The target is an AMP-binding enzyme C-terminal domain-containing protein, possibly just one domain of it: MTSRKKDLLIINGRNHDPQTVEWAAAEVPGLRKGNVVAFTRPGRTTEEVVIVAELRGGHAATVARQVRGHIQTKLSLPVAEVLLLVPGELPKTSSGKVRRSRTRQHYLEGTLHGGVLQAK

The starting binder is a 116-residue nanobody: EVQLVESGGGLVQAGGSLRLFCAASGFTISGHSIAWLRQAPGKRREWVALILSDGGLIYADSVKDRFTISRDNAKNTVSLQMNSLKPEDTAIYFCARYLRRRFDLWGQGTQVTVSS

Computed backbone of the complex, before any changes:
């Protein structure tokens, strides 16, 4: 039995490399490259983009709003939710790389909520 | 034994300032993430400010530009400077240590009342 890969973000018929989205989000002050994850969730009519990141400084709702606006401006990509976590809460490999699929799994299961600083 | 103890609460007029202190014993505060949270009557407890173990400062937008969290490693304390206070800031204020997806150590709280 094969499992479906979720590496590409396919929104409105366009493919987006999640790494491009993650790097763009990390340009927002308060976030850091390598601590941002982008993936999709089921929406009412389409898949929706979710960004999960560790917040290292700033005002939580302001940073979330800046991420959403920055991604919309830079990539023409609507973001349905920005979830900001206490640092250290993103699943990572032993080498320190974020685990996108594992993070998406935890998000959908609702098991990230213990470290959530902002969900918008 | 590990302990957090809040102090500095009280009654203040709207527009005034107040400084809260959180003293840690039994552990070194600089190695941990410490938050201030508050609970107003009839409301859920909410975090307002967090100082990370690496020194990062994070605030809730409800206290934007009015509250400042800081740490004094020599005294093993975290403080919360609260300026431009509003009646909606009235709450019991708790300091708490954040560890592994939860606040695992809490103080008893200190009451802040802002009168109009």
């Amino acid at each position: 039995m094969t499992s479906r890969k979720k590496d590409l973000l396919i929104i409105n018929g366009r493919n987006h490399d999640p790494q491009t989205v993650e790097w763009a989000a990390a340009e927002v002050p308060g976030l850091r490259k390598g601590n941002v994850v982008a993936f999709t969730r089921p929406g009412r009519t389409t898949e929706e983009v979710v960004i999960v990141a560790e917040l290292r400084g700033g005002h939580a709702a302001t940073v979330a709003r800046q991420v959403r606006g920055h991604i919309q401006t830079k990539l023409s990509l609507p973001v349905a939710e920005v979830l900001l976590l206490v640092p250290g809460e993103l699943p990572k490999t032993s080498s320190g790389k974020v685990r996108r699929s594992r993070t998406r799994q935890h998000y959908l299961e609702g098991t990230l909520h213990g470290g959530v600083l902002q969900a918008k | 034994e590990v302990q957090l103890v809040e102090s500095g609460g009280g009654l203040v007029q709207a527009g005034g300032s107040l400084r809260l202190f959180c003293a840690a014993s039994g552990f070194t505060i600089s190695g941990h993430s410490i938050a201030w949270l508050r609970q107003a009557p009839g409301k859920r407890r909410e975090w307002v400010a967090l100082i990370l173990s690496d020194g990062g400062l994070i605030y809730a937008d409800s206290v934007k530009d009015r509250f400042t969290i800081s740490r004094d490693n020599a005294k093993n304390t975290v403080s919360l400077q609260m300026n431009s206070l509003k009646p909606e800031d009235t709450a019991i204020y708790f300091c708490a240590r954040y560890l592994r997806r939860r606040f695992d150590l809490w103080g008893q709280g200190t009451q802040v009342t802002v009168s109009s």

The site on the target spans the Leu55 to His59 loop, the helix that follows, a loop bearing Val86, Pro87 and Glu89, and the stretch from Gly114 to Leu117. The nanobody meets it with its CDR2 and CDR3 loops and part of its framework. Residues below are the binder's unless marked as the target's, and numbering is sequential along each chain, not by an antibody scheme. All structures and binding outcomes here are computed predictions, untested by experiment.

Q: What comes of swapping leucine 99 to alanine in CDR3?

A: Predicted binding is stronger, and this variant becomes the running best. Neither side chain touches the target consistently, and nearby Arg101 loses a hydrogen bond to the backbone of target Glu89, so the contacts do not explain the gain.

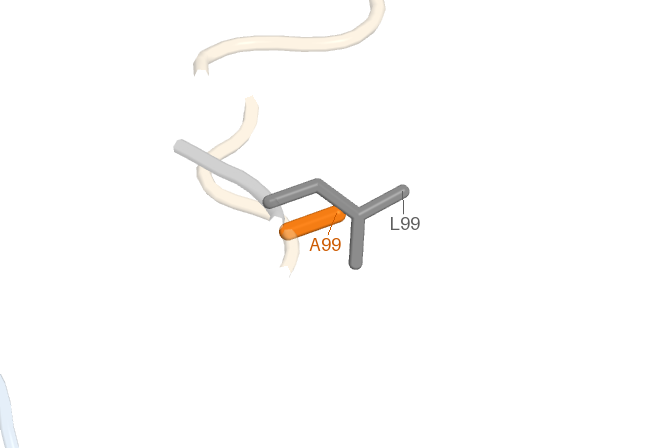
Leucine 99 (gray) to alanine (orange), with no target residue (blue in these close-ups) near enough to draw. Here and below, any dashes link polar atoms that lie close in one sampled model; a bond that most other predictions lack is treated as absent in the text.

Q: How does aspartate 54 to glycine, in CDR2, fare?

A: It is predicted to impair binding severely and is dropped. Asp54 forms a salt bridge with target Arg56, whereas the glycine variant cannot be placed reliably on the target. Losing the charge pair is a likely cause, perhaps along with added loop flexibility.

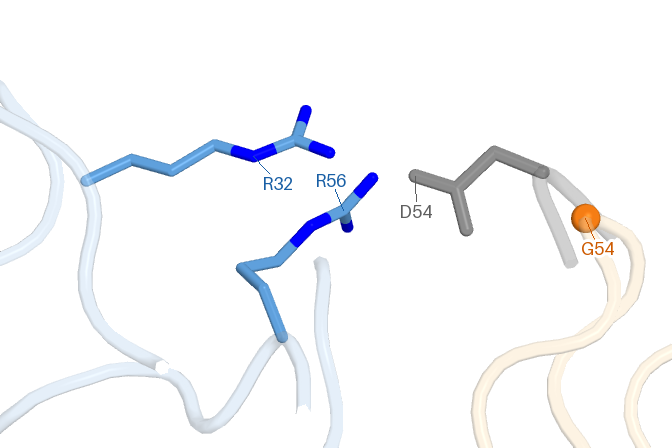
Aspartate 54 to glycine, with target Arg32 and Arg56.

Q: What about isoleucine 58 to phenylalanine, also in CDR2?

A: Predicted binding is much weaker, so isoleucine stays. Ile58 nestles among target Leu55, Arg56, Gly57 and Leu117, bridging two parts of the site. With phenylalanine, no dependable binding arrangement emerges; the rigid ring may not fit that space.

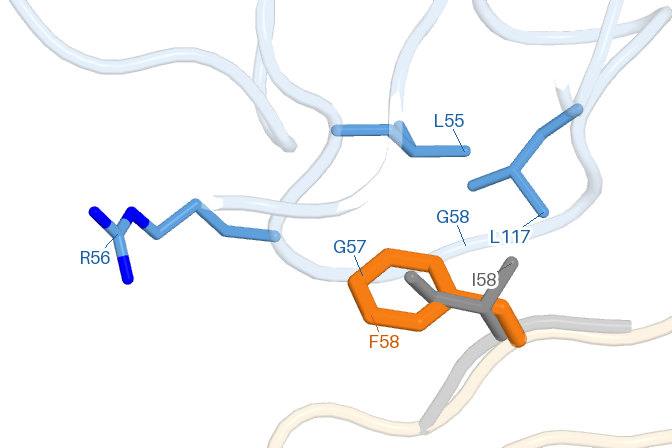
Isoleucine 58 to phenylalanine, overlaid on the earlier pose, with target Leu55 to Gly58 and Leu117.

Q: What happens when CDR2's leucine 52 goes to methionine?

A: The swap is predicted to be very damaging and is set aside. Leu52 rests against target Arg56 and Pro87, while the variant's position on the target is uncertain. Methionine is also hydrophobic, which suggests that leucine's compact, branched shape matters.

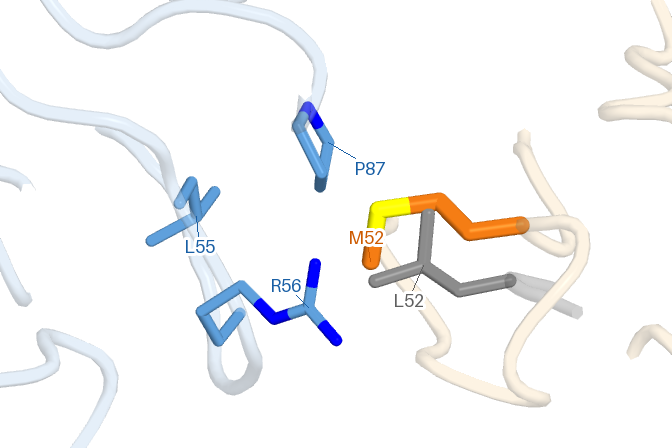
Leucine 52 to methionine, with target Leu55, Arg56 and Pro87.

Q: And leucine 57 to proline, in the same loop?

A: Predicted binding is weaker, and the running best stands. Both residues make a backbone hydrogen bond with target Gly58, but with proline, Asp61 loses its bond to the backbone of target Ala60. Proline's constrained ring may shift the segment that follows it.

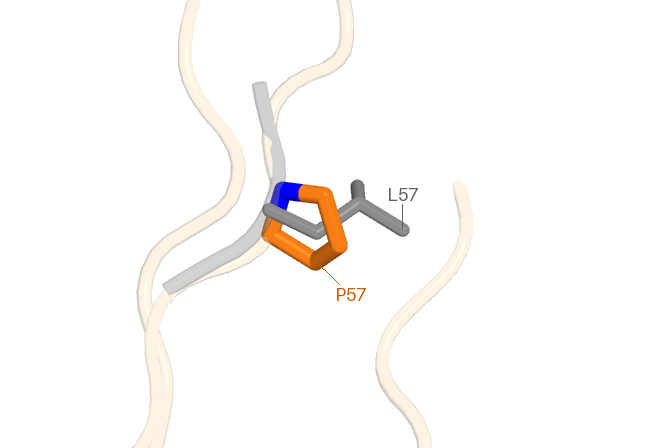
Leucine 57 to proline, with no target residue near enough to draw.

Q: What does glycine 56 to glutamate do in CDR2?

A: It is predicted to impair binding greatly and is not kept. Gly56 only grazes target Arg56. Glutamate could in principle pair with that arginine, yet the variant finds no convincing placement. The loop may need glycine's small size or backbone freedom.

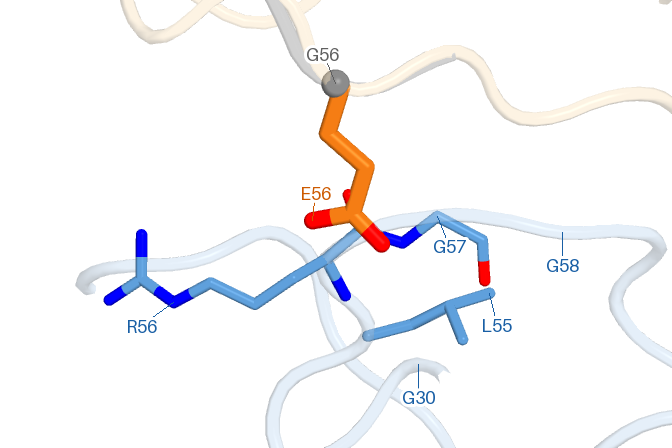
Glycine 56 to glutamate, overlaid on the earlier pose, with target Gly30 and Leu55 to Gly58.

Q: In CDR1, what follows from serine 33 to histidine?

A: This step is predicted to improve binding, so His33 joins Ala99 in the running best. Serine makes no lasting contact, but histidine reaches target Val86. Leu50 also settles against target Leu117, while Arg101 stops packing against target Glu89. Covering more hydrophobic surface plausibly accounts for the gain.

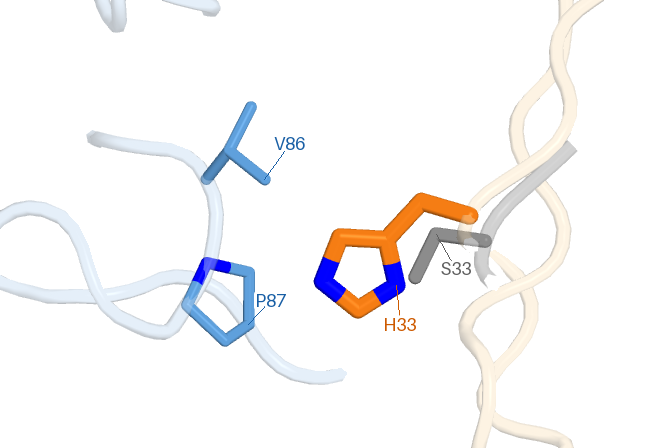
Serine 33 to histidine, with target Val86 and Pro87.

Q: How does arginine 100 to glycine, in CDR3, turn out?

A: Predicted binding is far weaker, and arginine remains. Either residue merely brushes target Glu89, and Asp61 loses its packing against target His59. These small changes hardly explain so large a drop; glycine may loosen CDR3, or the positive charge may matter near the glutamate.

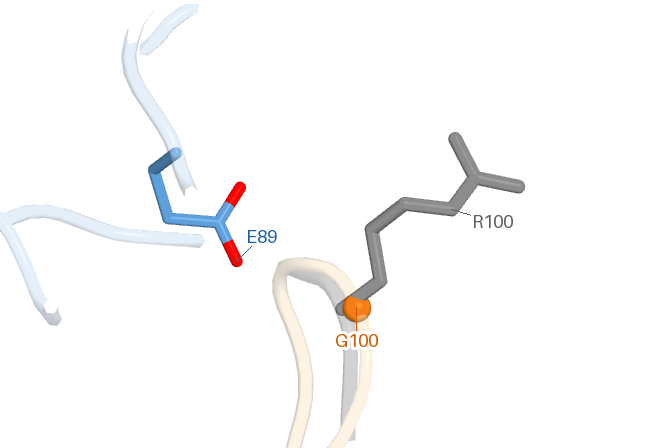
Arginine 100 to glycine, with target Glu89.

Q: What is the effect of tyrosine 59 to arginine in CDR2?

A: It is predicted to be damaging, so tyrosine stays. Arginine preserves the backbone hydrogen bonds with target Gly58 and Ala60 and still lies against target His59. The contacts leave the loss unexplained, though an aromatic ring may suit that histidine better.

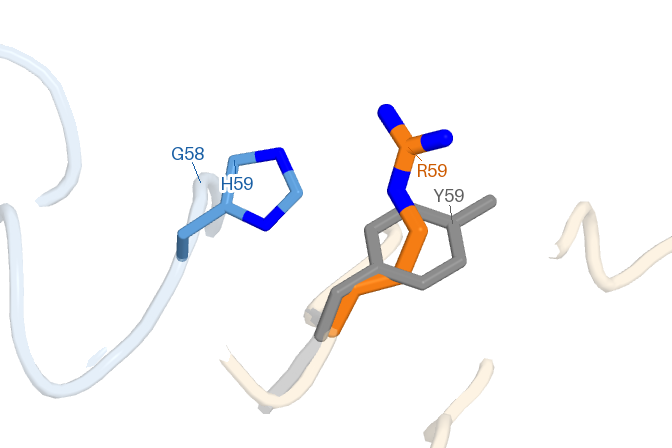
Tyrosine 59 to arginine, with target Gly58 and His59.

Q: What if histidine 33 goes to phenylalanine in CDR1?

A: The swap is predicted to be tolerated, with no clear gain, so His33 is retained. Phenylalanine keeps the contact with target Val86 and adds target Pro87. Arg101 gains a salt bridge with target Glu89, but Tyr98 loses its hydrogen bond to the backbone of target Gly114. These changes may cancel out.

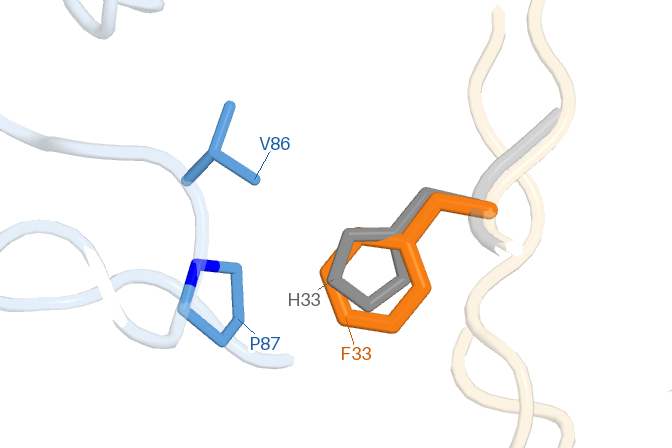
Histidine 33 to phenylalanine, with target Val86 and Pro87.

Q: How does tyrosine 59 to leucine compare with the running best?

A: Predicted binding is much weaker, and the swap is discarded. Leucine keeps the backbone bond with target Gly58 but loses the one with target Ala60, along with the packing against target His59. Trp47 also parts from target Ala60, and Asp61 loses hydrogen bonds to target Ala60 and Thr62. The hold on the start of the helix appears to loosen.

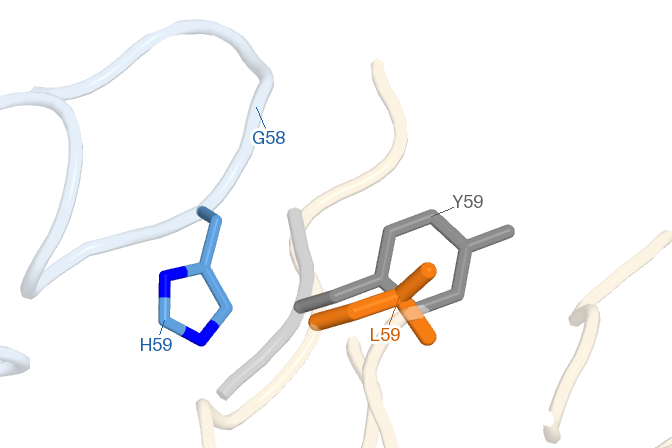
Tyrosine 59 to leucine, with target Gly58 and His59.

Q: And tyrosine 59 to glutamate?

A: This is predicted to impair binding and is not adopted. The backbone bonds with target Gly58 and Ala60 survive, while packing against target His59 gives way to a hydrogen bond. That polar link seems not to make up for the ring's broad contact.

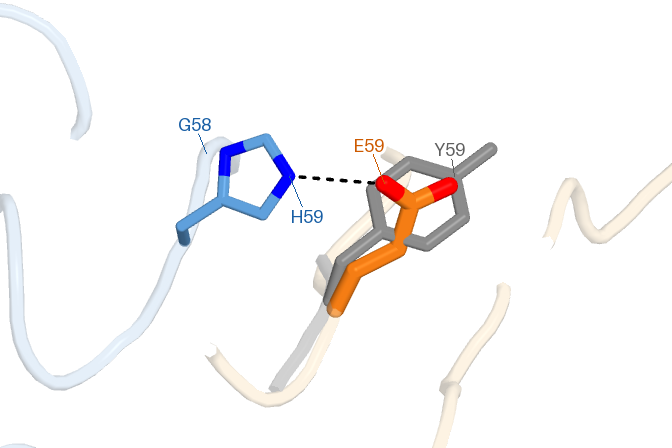
Tyrosine 59 to glutamate, with target Gly58 and His59.

Q: With His33 now in place, what does aspartate 54 to glycine do?

A: Predicted binding is weaker, so aspartate is kept. The salt bridge with target Arg56 disappears, and glycine offers no stable contact in return. The penalty is milder than before, but both results suggest that the charge pair contributes.

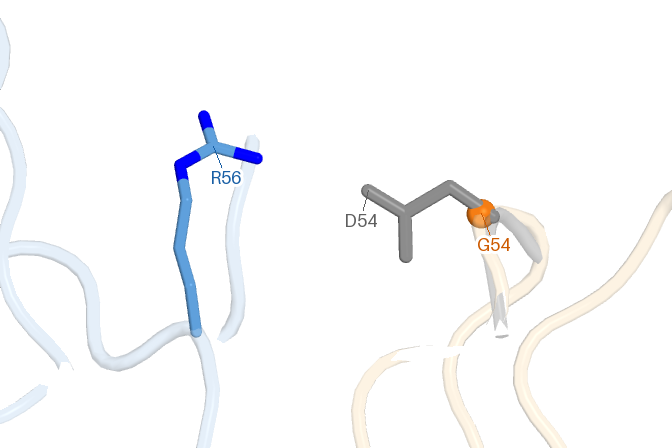
Aspartate 54 to glycine, with target Arg56.

Q: What comes of arginine 101 to lysine in CDR3?

A: Predicted binding is essentially unchanged, and the running best keeps arginine. Both residues hydrogen-bond to target Glu89 through their own backbone, which probably explains why the side chain can vary.

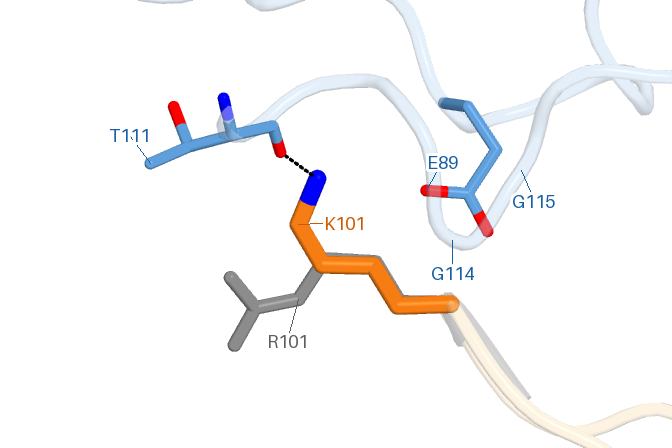
Arginine 101 to lysine, with target Glu89, Thr111, Gly114 and Gly115.

Q: How does tyrosine 59 to isoleucine fare?

A: It is predicted to be highly damaging and is dropped. Isoleucine still touches target His59 and bonds with target Gly58, but the backbone bond with target Ala60 is gone. Trp47, Leu50 and Asp61 lose their packing against target Ala60, Leu117 and His59, respectively, although His33 gains a hydrogen bond to the backbone of target Pro87. As with leucine, a branched aliphatic side chain seems to disturb the backbone pairing.

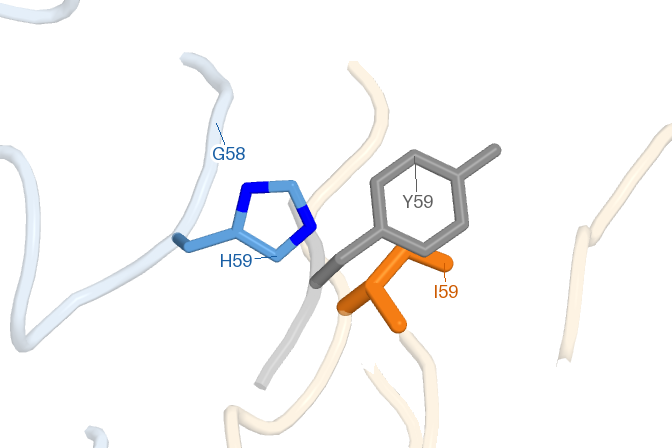
Tyrosine 59 to isoleucine, with target Gly58 and His59.

Q: What about its neighbor, isoleucine 58 to threonine?

A: Predicted binding is far weaker, leaving the running best as it is. Where isoleucine fits against target Leu55 to Gly57 and Leu117, the smaller, polar threonine yields no trustworthy model of the complex. Together with the phenylalanine step, this suggests a need for both hydrophobicity and a particular size.

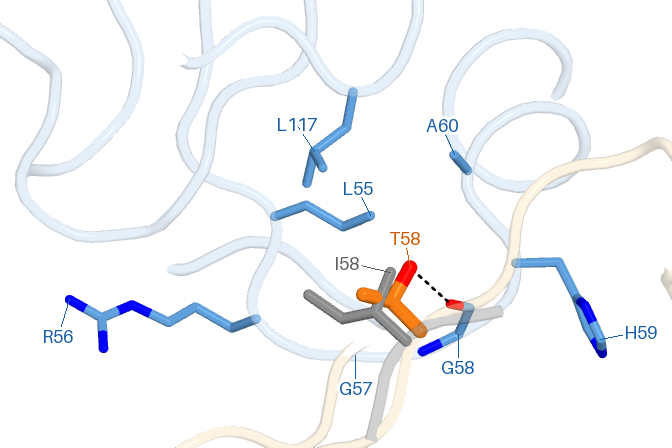
Isoleucine 58 to threonine, with target Leu55 to Ala60 and Leu117.

Q: What happens with tyrosine 98 to methionine in CDR3?

A: The swap is predicted to impair binding sharply, so tyrosine remains. Tyr98 lies against target Val86 and Glu89, and hydrogen-bonds to that glutamate and to the backbone of target Gly114. Methionine retains only the valine contact. New packing of Arg101 against target Glu89 apparently cannot replace the ring and its hydroxyl.

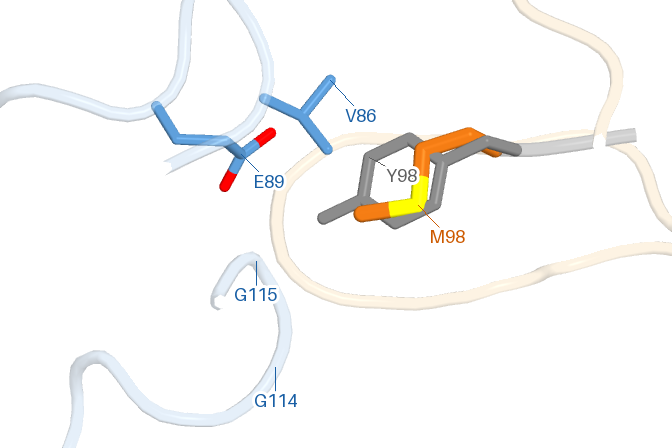
Tyrosine 98 to methionine, with target Val86, Glu89, Gly114 and Gly115.

Q: What does arginine 101 to glutamine do?

A: It is predicted to be tolerated but offers no advantage, and is not carried forward. Glutamine keeps the backbone bond to target Glu89 and adds contact with target Gly114. A positive charge therefore seems unnecessary here.

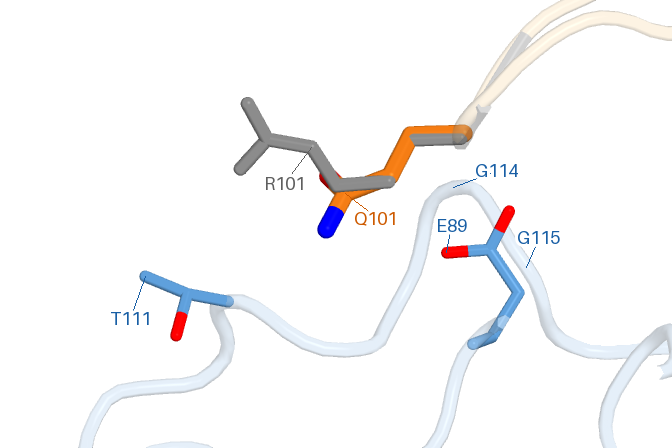
Arginine 101 to glutamine, with target Glu89, Thr111, Gly114 and Gly115.

Q: Which design is best overall?

A: It combines leucine 99 to alanine with serine 33 to histidine. Its predicted binding is much stronger than the starting design's, and its interface is modelled with confidence.

Its sequence is: EVQLVESGGGLVQAGGSLRLFCAASGFTISGHHIAWLRQAPGKRREWVALILSDGGLIYADSVKDRFTISRDNAKNTVSLQMNSLKPEDTAIYFCARYARRRFDLWGQGTQVTVSS

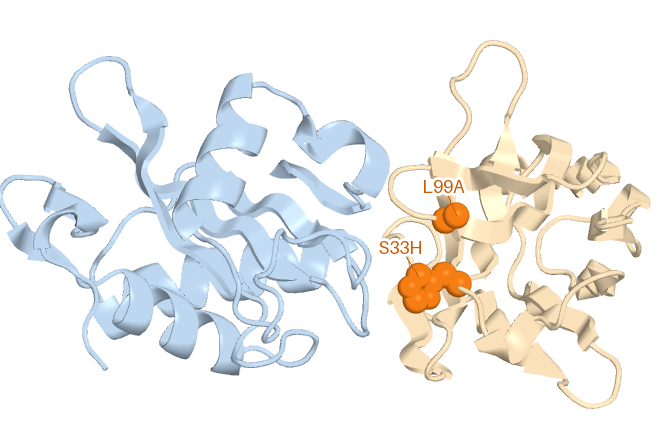
The whole final complex, with the target pale blue, the binder pale orange and the changed side chains, His33 and Ala99, as orange spheres.

Q: What does this target want from a binder?

A: The predictions favor a closely fitted CDR2, with the backbone of Leu57 and Tyr59 paired to target Gly58 and Ala60. They prefer branched hydrophobic side chains at Leu52 and Ile58, a negative charge at Asp54 facing target Arg56, and the aromatic Tyr59 against target His59. In CDR3, they favor Tyr98, whose ring and hydroxyl supply both packing and hydrogen bonds. Framework residues Trp47, Asp61 and Lys64 also contact the target, though no swap tests them.

A ring at position 33, histidine or phenylalanine, suits target Val86, and alanine is preferred to leucine at 99 for reasons that remain unclear. Position 101 accepts arginine, lysine or glutamine. The predictions argue against methionine at 52 or 98, glycine at 54 or 100, glutamate at 56, proline at 57, a bulkier or more polar residue at 58, and replacing Tyr59, especially with leucine or isoleucine.